Antibody Fv recognition of a toxin from Pseudomonadota

Target sequence: MPHYLLSESARQDILSIRDYTLETWGTAQAGKYLSMLKQRLEWLAGNPALGKNRDEVSEGYLSFPEGRHVIFYRLDEDGIEVIAIVHQSEDIDTHFSE

Starting design: VH: EVQLVESGGSVVQPGRALRLSCAASGISISDYDMYWVRQAPGKGLEWLGVIRYNKSKKYYADSVKGRFTISRDNSKNTLYLQMNSLRIEDTAVYYCAKITGLFPSSPADQDVWGQGTTVTVSS VL: QSVLTQPRSVSGSPGQSVTISCTGTSSDIIGFNYVSWYQQHPGKAPKFMIYDNSMRASGVPDRFSGSKSGNTASLIISGLQAEDEADYYCSSLVNFRTIVFGGGTQLTVL

All structures and binding effects described here were computed rather than measured.

The first variant was VH Phe103Ser (each chain is numbered sequentially, and residues without a VH or VL label belong to the toxin). The phenylalanine, in CDR-H3, lay against Ile14, Leu34, Leu37, Lys38 and Leu41. The substitution was predicted to be severely damaging, and no reliable binding mode emerged. A small, polar serine presumably could not fill this largely hydrophobic site.

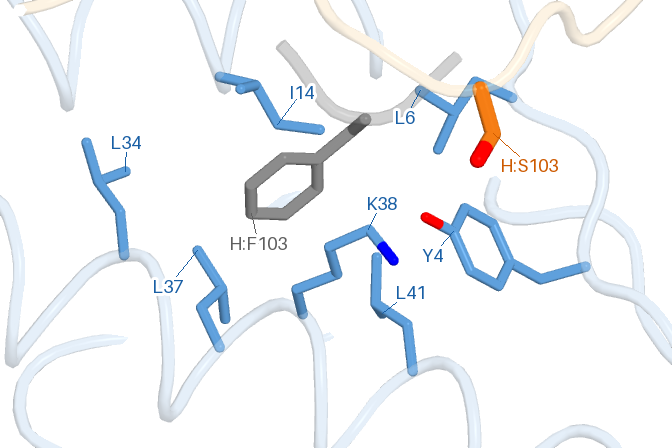
VH Phe103Ser laid onto the earlier pose near Ile14, Leu34, Leu37 and Leu41, with the old side chain gray, the new one orange and toxin residues blue. Dashes in these pictures mark polar contacts in a single prediction; a bond that most other predictions lack is treated as absent in the text.

In VH Ser105Trp/VL Asp52His, the original serine touched Tyr4 and hydrogen-bonded to the Leu6 backbone, while the aspartate formed a salt bridge with Lys38 close to Glu42. Predicted binding was far weaker, with no dependable placement of the antibody. Crowding against the toxin's strand, loss of the ion pair, or both could have been responsible.

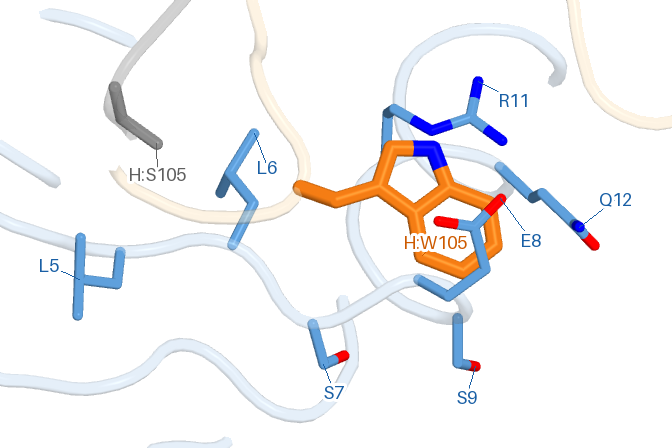
VH Ser105Trp laid onto the earlier pose beside Leu5, Leu6 and Ser7.

VL Phe96Trp enlarged a CDR-L3 ring that rested on Arg18, Leu22, Ala30, Gly31 and Leu34. It was predicted to weaken binding. Tryptophan kept most of these neighbors but lost Ala30, and VL Asn95 settled against Thr27. The larger ring may have fitted this helical surface less closely.

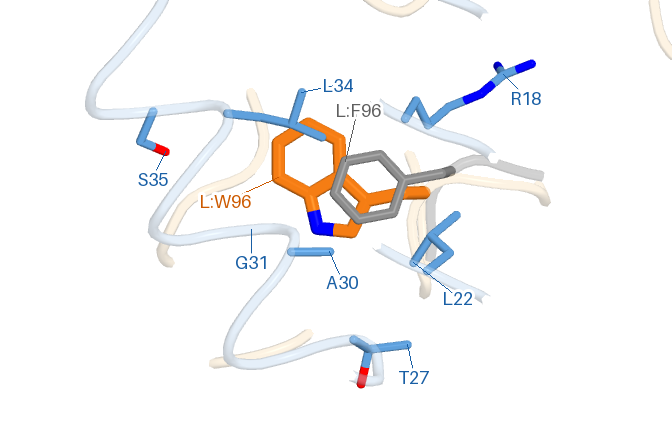
VL Phe96Trp with Arg18, Leu22, Ala30, Gly31 and Leu34.

VH Tyr53Leu replaced a CDR-H2 residue that packed against Leu15 and hydrogen-bonded to the Ser16 backbone. The change was predicted to be damaging. Leucine still reached Leu15, but lacking the hydroxyl and broad ring probably made it a poorer partner for this helix.

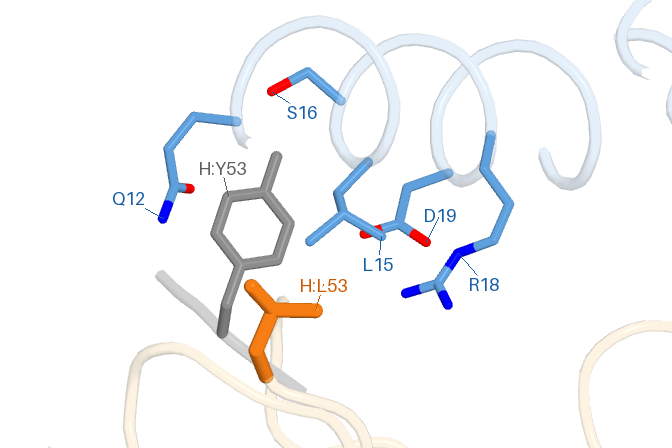
VH Tyr53Leu with Leu15 and Ser16.

VH Tyr53Met/VH Ser106Asp/VL Asn95Arg altered the same tyrosine, a serine that grazed Leu5, and an asparagine lying loosely by Leu22 and Thr27. Predicted binding was much weaker, and the complex could not be modelled with confidence. Losing the ring and adding charges at the rim were both plausible causes.

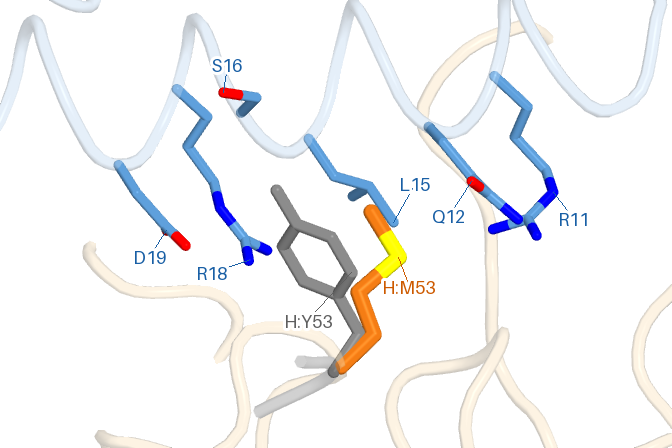
VH Tyr53Met laid onto the earlier pose near Leu15 and Ser16.

VH Asp33Tyr/VH Tyr53Asp/VH Leu102Val changed the tyrosine again, along with an aspartate salt-bridged to Arg18 and a leucine touching Ile14 and Arg18. The set was predicted to be highly damaging and gave no trustworthy pose. It removed a countercharge for Arg18 and reduced nonpolar surface at the other two positions, so the cost could not be apportioned.

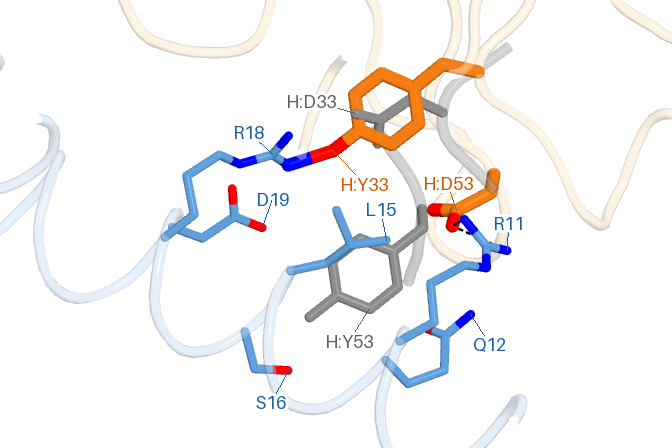
VH Tyr53Asp and VH Asp33Tyr with Leu15, Ser16, Arg18 and Asp19.

VH Asp33Val/VH Phe103Ser replaced both the partner of Arg18 and the ring beside Ile14 and Leu34. It was predicted to weaken binding greatly, leaving the pose uncertain. Because the serine alone had done as much, this said little about valine.

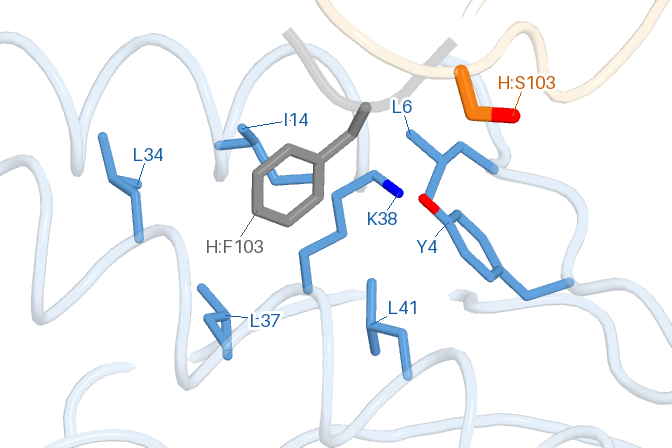
VH Phe103Ser laid onto the earlier pose near Ile14, Leu34 and Leu41.

VH Asp31Gln/VH Asp33Asn neutralized two CDR-H1 residues. The first sat near the like-charged Glu8 and made a backbone hydrogen bond with Arg11, and the second paired with Arg18. Predicted binding was far weaker, without a credible pose. Asparagine resembles aspartate in shape, which suggested that the charge facing Arg18 mattered, although the glutamine could have contributed.

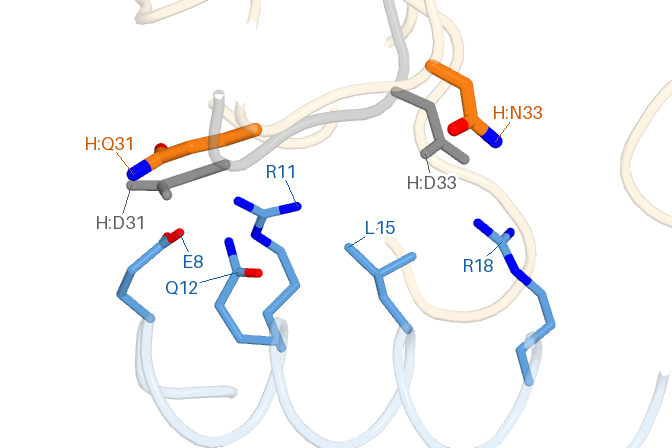
VH Asp31Gln and VH Asp33Asn with Glu8, Arg11 and Arg18.

In VH Arg52Phe/VL Ile30Arg, the original arginine formed a salt bridge with Asp19 but also pressed against the positive Arg18, whereas the isoleucine had no persistent contact. The pair was predicted to be advantageous and became the best design so far. Phenylalanine packed on Arg18, the new VL arginine made no lasting contact, and VL Asn95 met Thr27. Relief of repulsion may have outweighed the lost salt bridge, though neither substitution was tested alone.

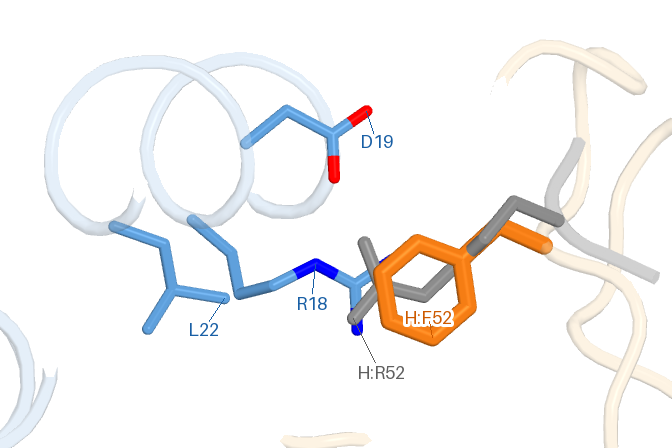
VH Arg52Phe with Arg18, Asp19 and Leu22.

On that background, VH Asp33Ile/VH Pro104Val/VH Ser106Leu replaced the partner of Arg18, a proline skimming Tyr4 and Lys38, and the serine near Leu5. The combination was predicted to be severely damaging, and no convincing complex formed. Loss of the salt bridge was again a likely contributor.

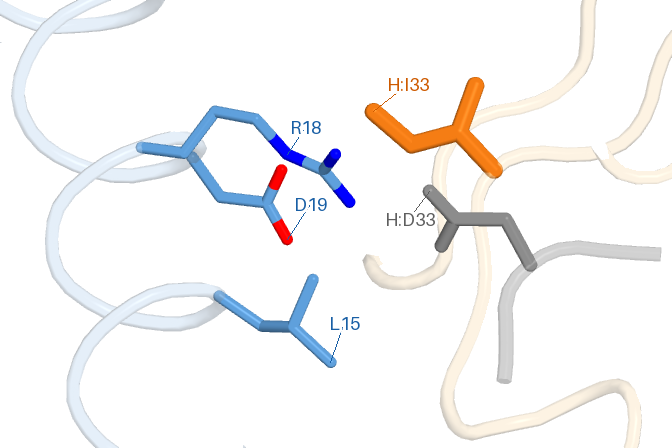
VH Asp33Ile with Leu15, Arg18 and Asp19.

VH Pro104Ile changed only that lightly engaged proline. Predicted binding was stronger, and the substitution was carried forward. Isoleucine itself only brushed Tyr4, but VH Leu102 moved from Ile14 to Leu34 and Lys38, making a backbone hydrogen bond with the lysine. VH Asp31 was no longer close to Glu8, and VH Tyr53 lost its bond to Ser16, which was evidently dispensable here. Removing proline's backbone constraint probably let CDR-H3 seat itself better.

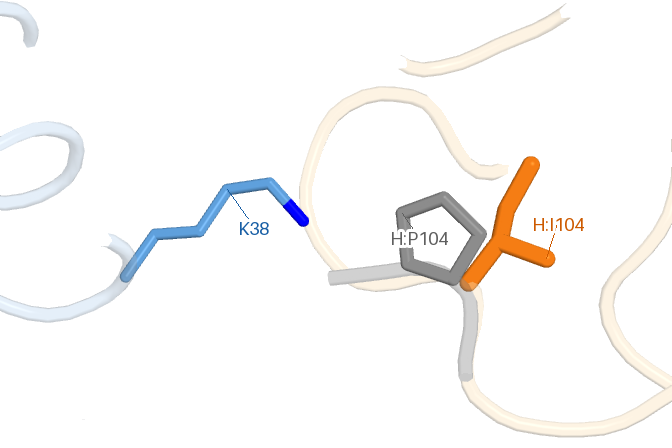
VH Pro104Ile with Lys38.

VH Ser105Leu/VL Asn95Arg replaced a serine that now lay along Tyr4, Leu5 and Leu6, still bonded to the Leu6 backbone, and the asparagine on Thr27. It was predicted to weaken binding sharply. The antibody adopted a different pose, in which neither new residue kept hold of the toxin. Both sites may have had little room for longer side chains.

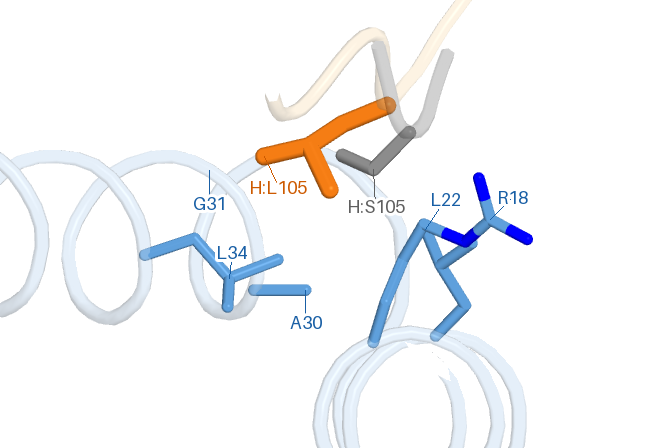
VH Ser105Leu, with the earlier binder laid onto the new pose, near Arg18, Leu22 and Leu34.

VH Phe52Leu/VH Phe103Gln/VH Ser105Thr changed the ring on Arg18 and Leu22, the ring on Ile14, Leu34, Lys38 and Leu41, and the serine along the strand. Predicted binding was much weaker than for the best design so far. In a shifted pose, the leucine scarcely reached Arg18, the glutamine only grazed Lys38, and the threonine made a backbone hydrogen bond with Tyr4. VH Leu102 left Leu34 and Lys38 for Leu15. A polar residue in the hydrophobic site was a likely cause, though not an isolated one.

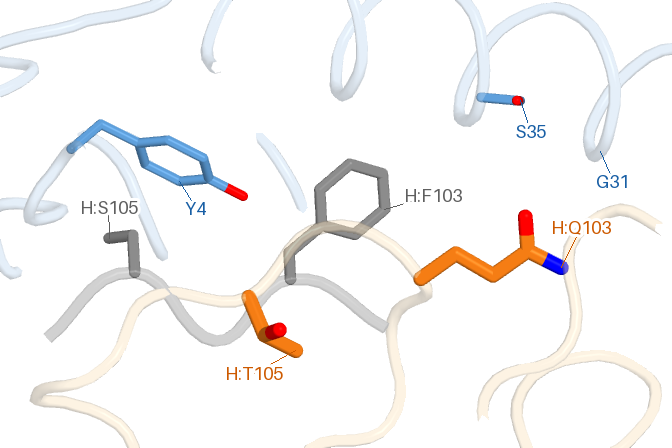
VH Phe103Gln and VH Ser105Thr, with the earlier binder laid onto the new pose, near Tyr4, Gly31 and Ser35.

VH Asp109Asn/VL Tyr34Phe removed a charge in faint contact with Arg11 and the hydroxyl of a tyrosine resting on Lys38. The pair was predicted to be damaging. Asparagine stayed loosely by Arg11, but phenylalanine disengaged, and VH Leu102 lost its hydrogen bond to Lys38. Renewed contacts of VH Tyr32 with Arg11 and VH Tyr53 with Ser16 apparently did not compensate. A looser hold on Lys38 or less attraction to Arg11 could explain the result.

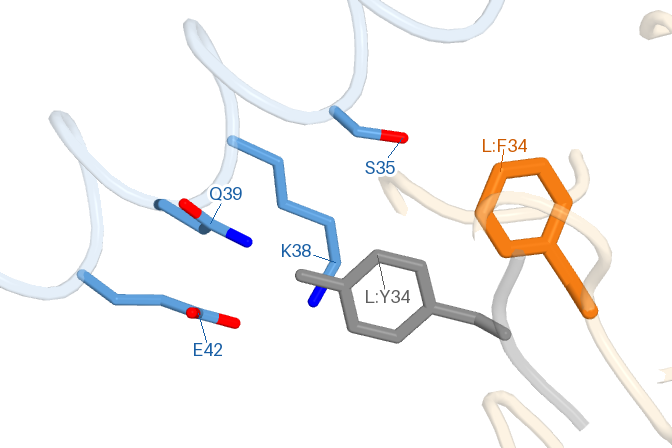
VL Tyr34Phe with Ser35, Lys38 and Glu42.

VH Asp31Ser/VH Lys55Gly/VL Phe96Leu replaced the aspartate whose backbone bonded to Arg11, a lysine that had by now lost its pairing with Glu23, and the ring then touching Arg18 and Leu34. It was predicted to strengthen binding and became the best design so far. Serine hydrogen-bonded to Glu8 and Gln12, leucine lay against Leu22, Ala30, Gly31 and Leu34, and glycine made no stable contact. VH Tyr32 also packed on Arg11, while VH Phe103 gained Leu37 and a backbone hydrogen bond with Arg11. A neutral donor near Glu8 and a more compact side chain near Ala30 were both plausible benefits, but could not be separated.

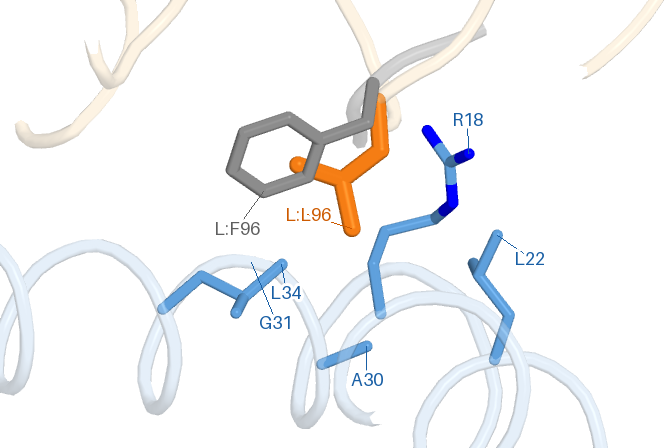
VL Phe96Leu with Leu22, Ala30, Gly31 and Leu34.

VH Tyr53Trp/VH Phe103Leu/VL Phe32Tyr changed the tyrosine on Leu15, the phenylalanine in the hydrophobic site, and a CDR-L1 ring on Lys32 and Ser35. The set was predicted to be tolerated, with about equal binding, and was not kept. Tryptophan extended to Gln12 and Ser16 and hydrogen-bonded to Asp19, and the new tyrosine added Gly31. Leucine retained Ile14 and Lys38 but lost Leu34, Leu37 and Leu41. Gains at the rim may have offset the thinner core packing.

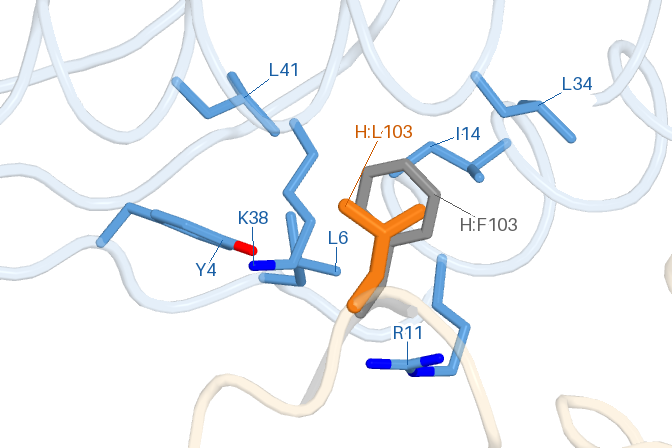
VH Phe103Leu with Ile14, Leu34, Lys38 and Leu41.

VH Lys57Arg/VL Met55Lys altered two residues with no regular toxin contact. Predicted binding was essentially unchanged, and these substitutions were also left out. Arginine formed a salt bridge with Glu23, and lysine formed one with Glu42 but approached Lys38, while VH Ser31 lost its bond to Glu8. Peripheral ion pairs compete with water, and any gain may have been cancelled by the accompanying costs.

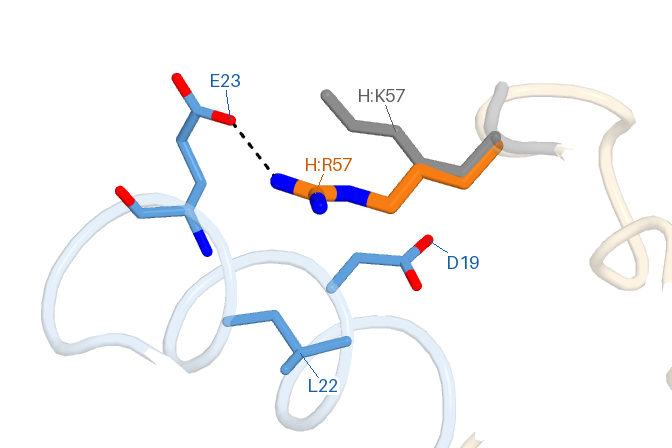
VH Lys57Arg with Asp19, Leu22 and Glu23.

The best design overall combined VH Asp31Ser/Arg52Phe/Lys55Gly/Pro104Ile with VL Ile30Arg/Phe96Leu. Its predicted binding was far stronger than that of the starting design, and its interface was modelled with confidence.

Final design: VH: EVQLVESGGSVVQPGRALRLSCAASGISISSYDMYWVRQAPGKGLEWLGVIFYNGSKKYYADSVKGRFTISRDNSKNTLYLQMNSLRIEDTAVYYCAKITGLFISSPADQDVWGQGTTVTVSS VL: QSVLTQPRSVSGSPGQSVTISCTGTSSDIRGFNYVSWYQQHPGKAPKFMIYDNSMRASGVPDRFSGSKSGNTASLIISGLQAEDEADYYCSSLVNLRTIVFGGGTQLTVL

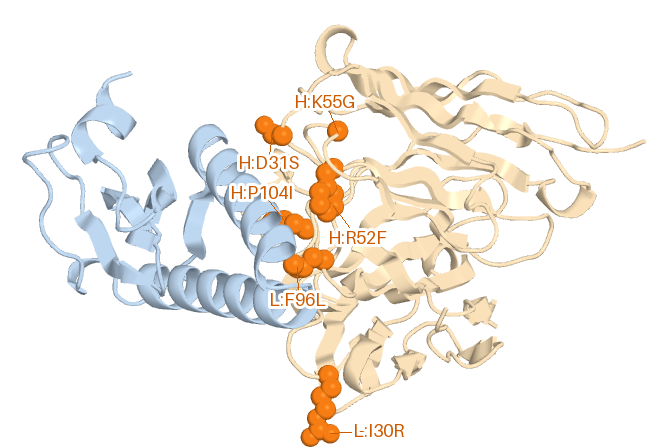
The whole final complex, with the toxin pale blue, the binder pale orange and side chains that differ from the start as orange spheres.

The predictions favored a large hydrophobic residue at VH 103, facing Ile14, Leu34, Leu37 and Leu41, with a non-proline residue such as isoleucine at VH 104. Around this core they favored aspartate at VH 33 and a neutral ring at VH 52 for Arg18, an aromatic residue at VH 53 for Leu15, serine at VH 105 along the strand, a small hydrogen-bonding residue at VH 31, and leucine at VL 96. The best design also held Lys38 with VH Leu102, VL Tyr34 and VL Asp52, and paired Arg11 with VH Asp109. Many of these preferences rested on combined substitutions and remained tentative. The predictions argued against polar residues at VH 103, loss of the charge at VH 33, and added bulk at VH 105 or VL 96, and they showed no net reward for the extra salt bridges tried at the rim.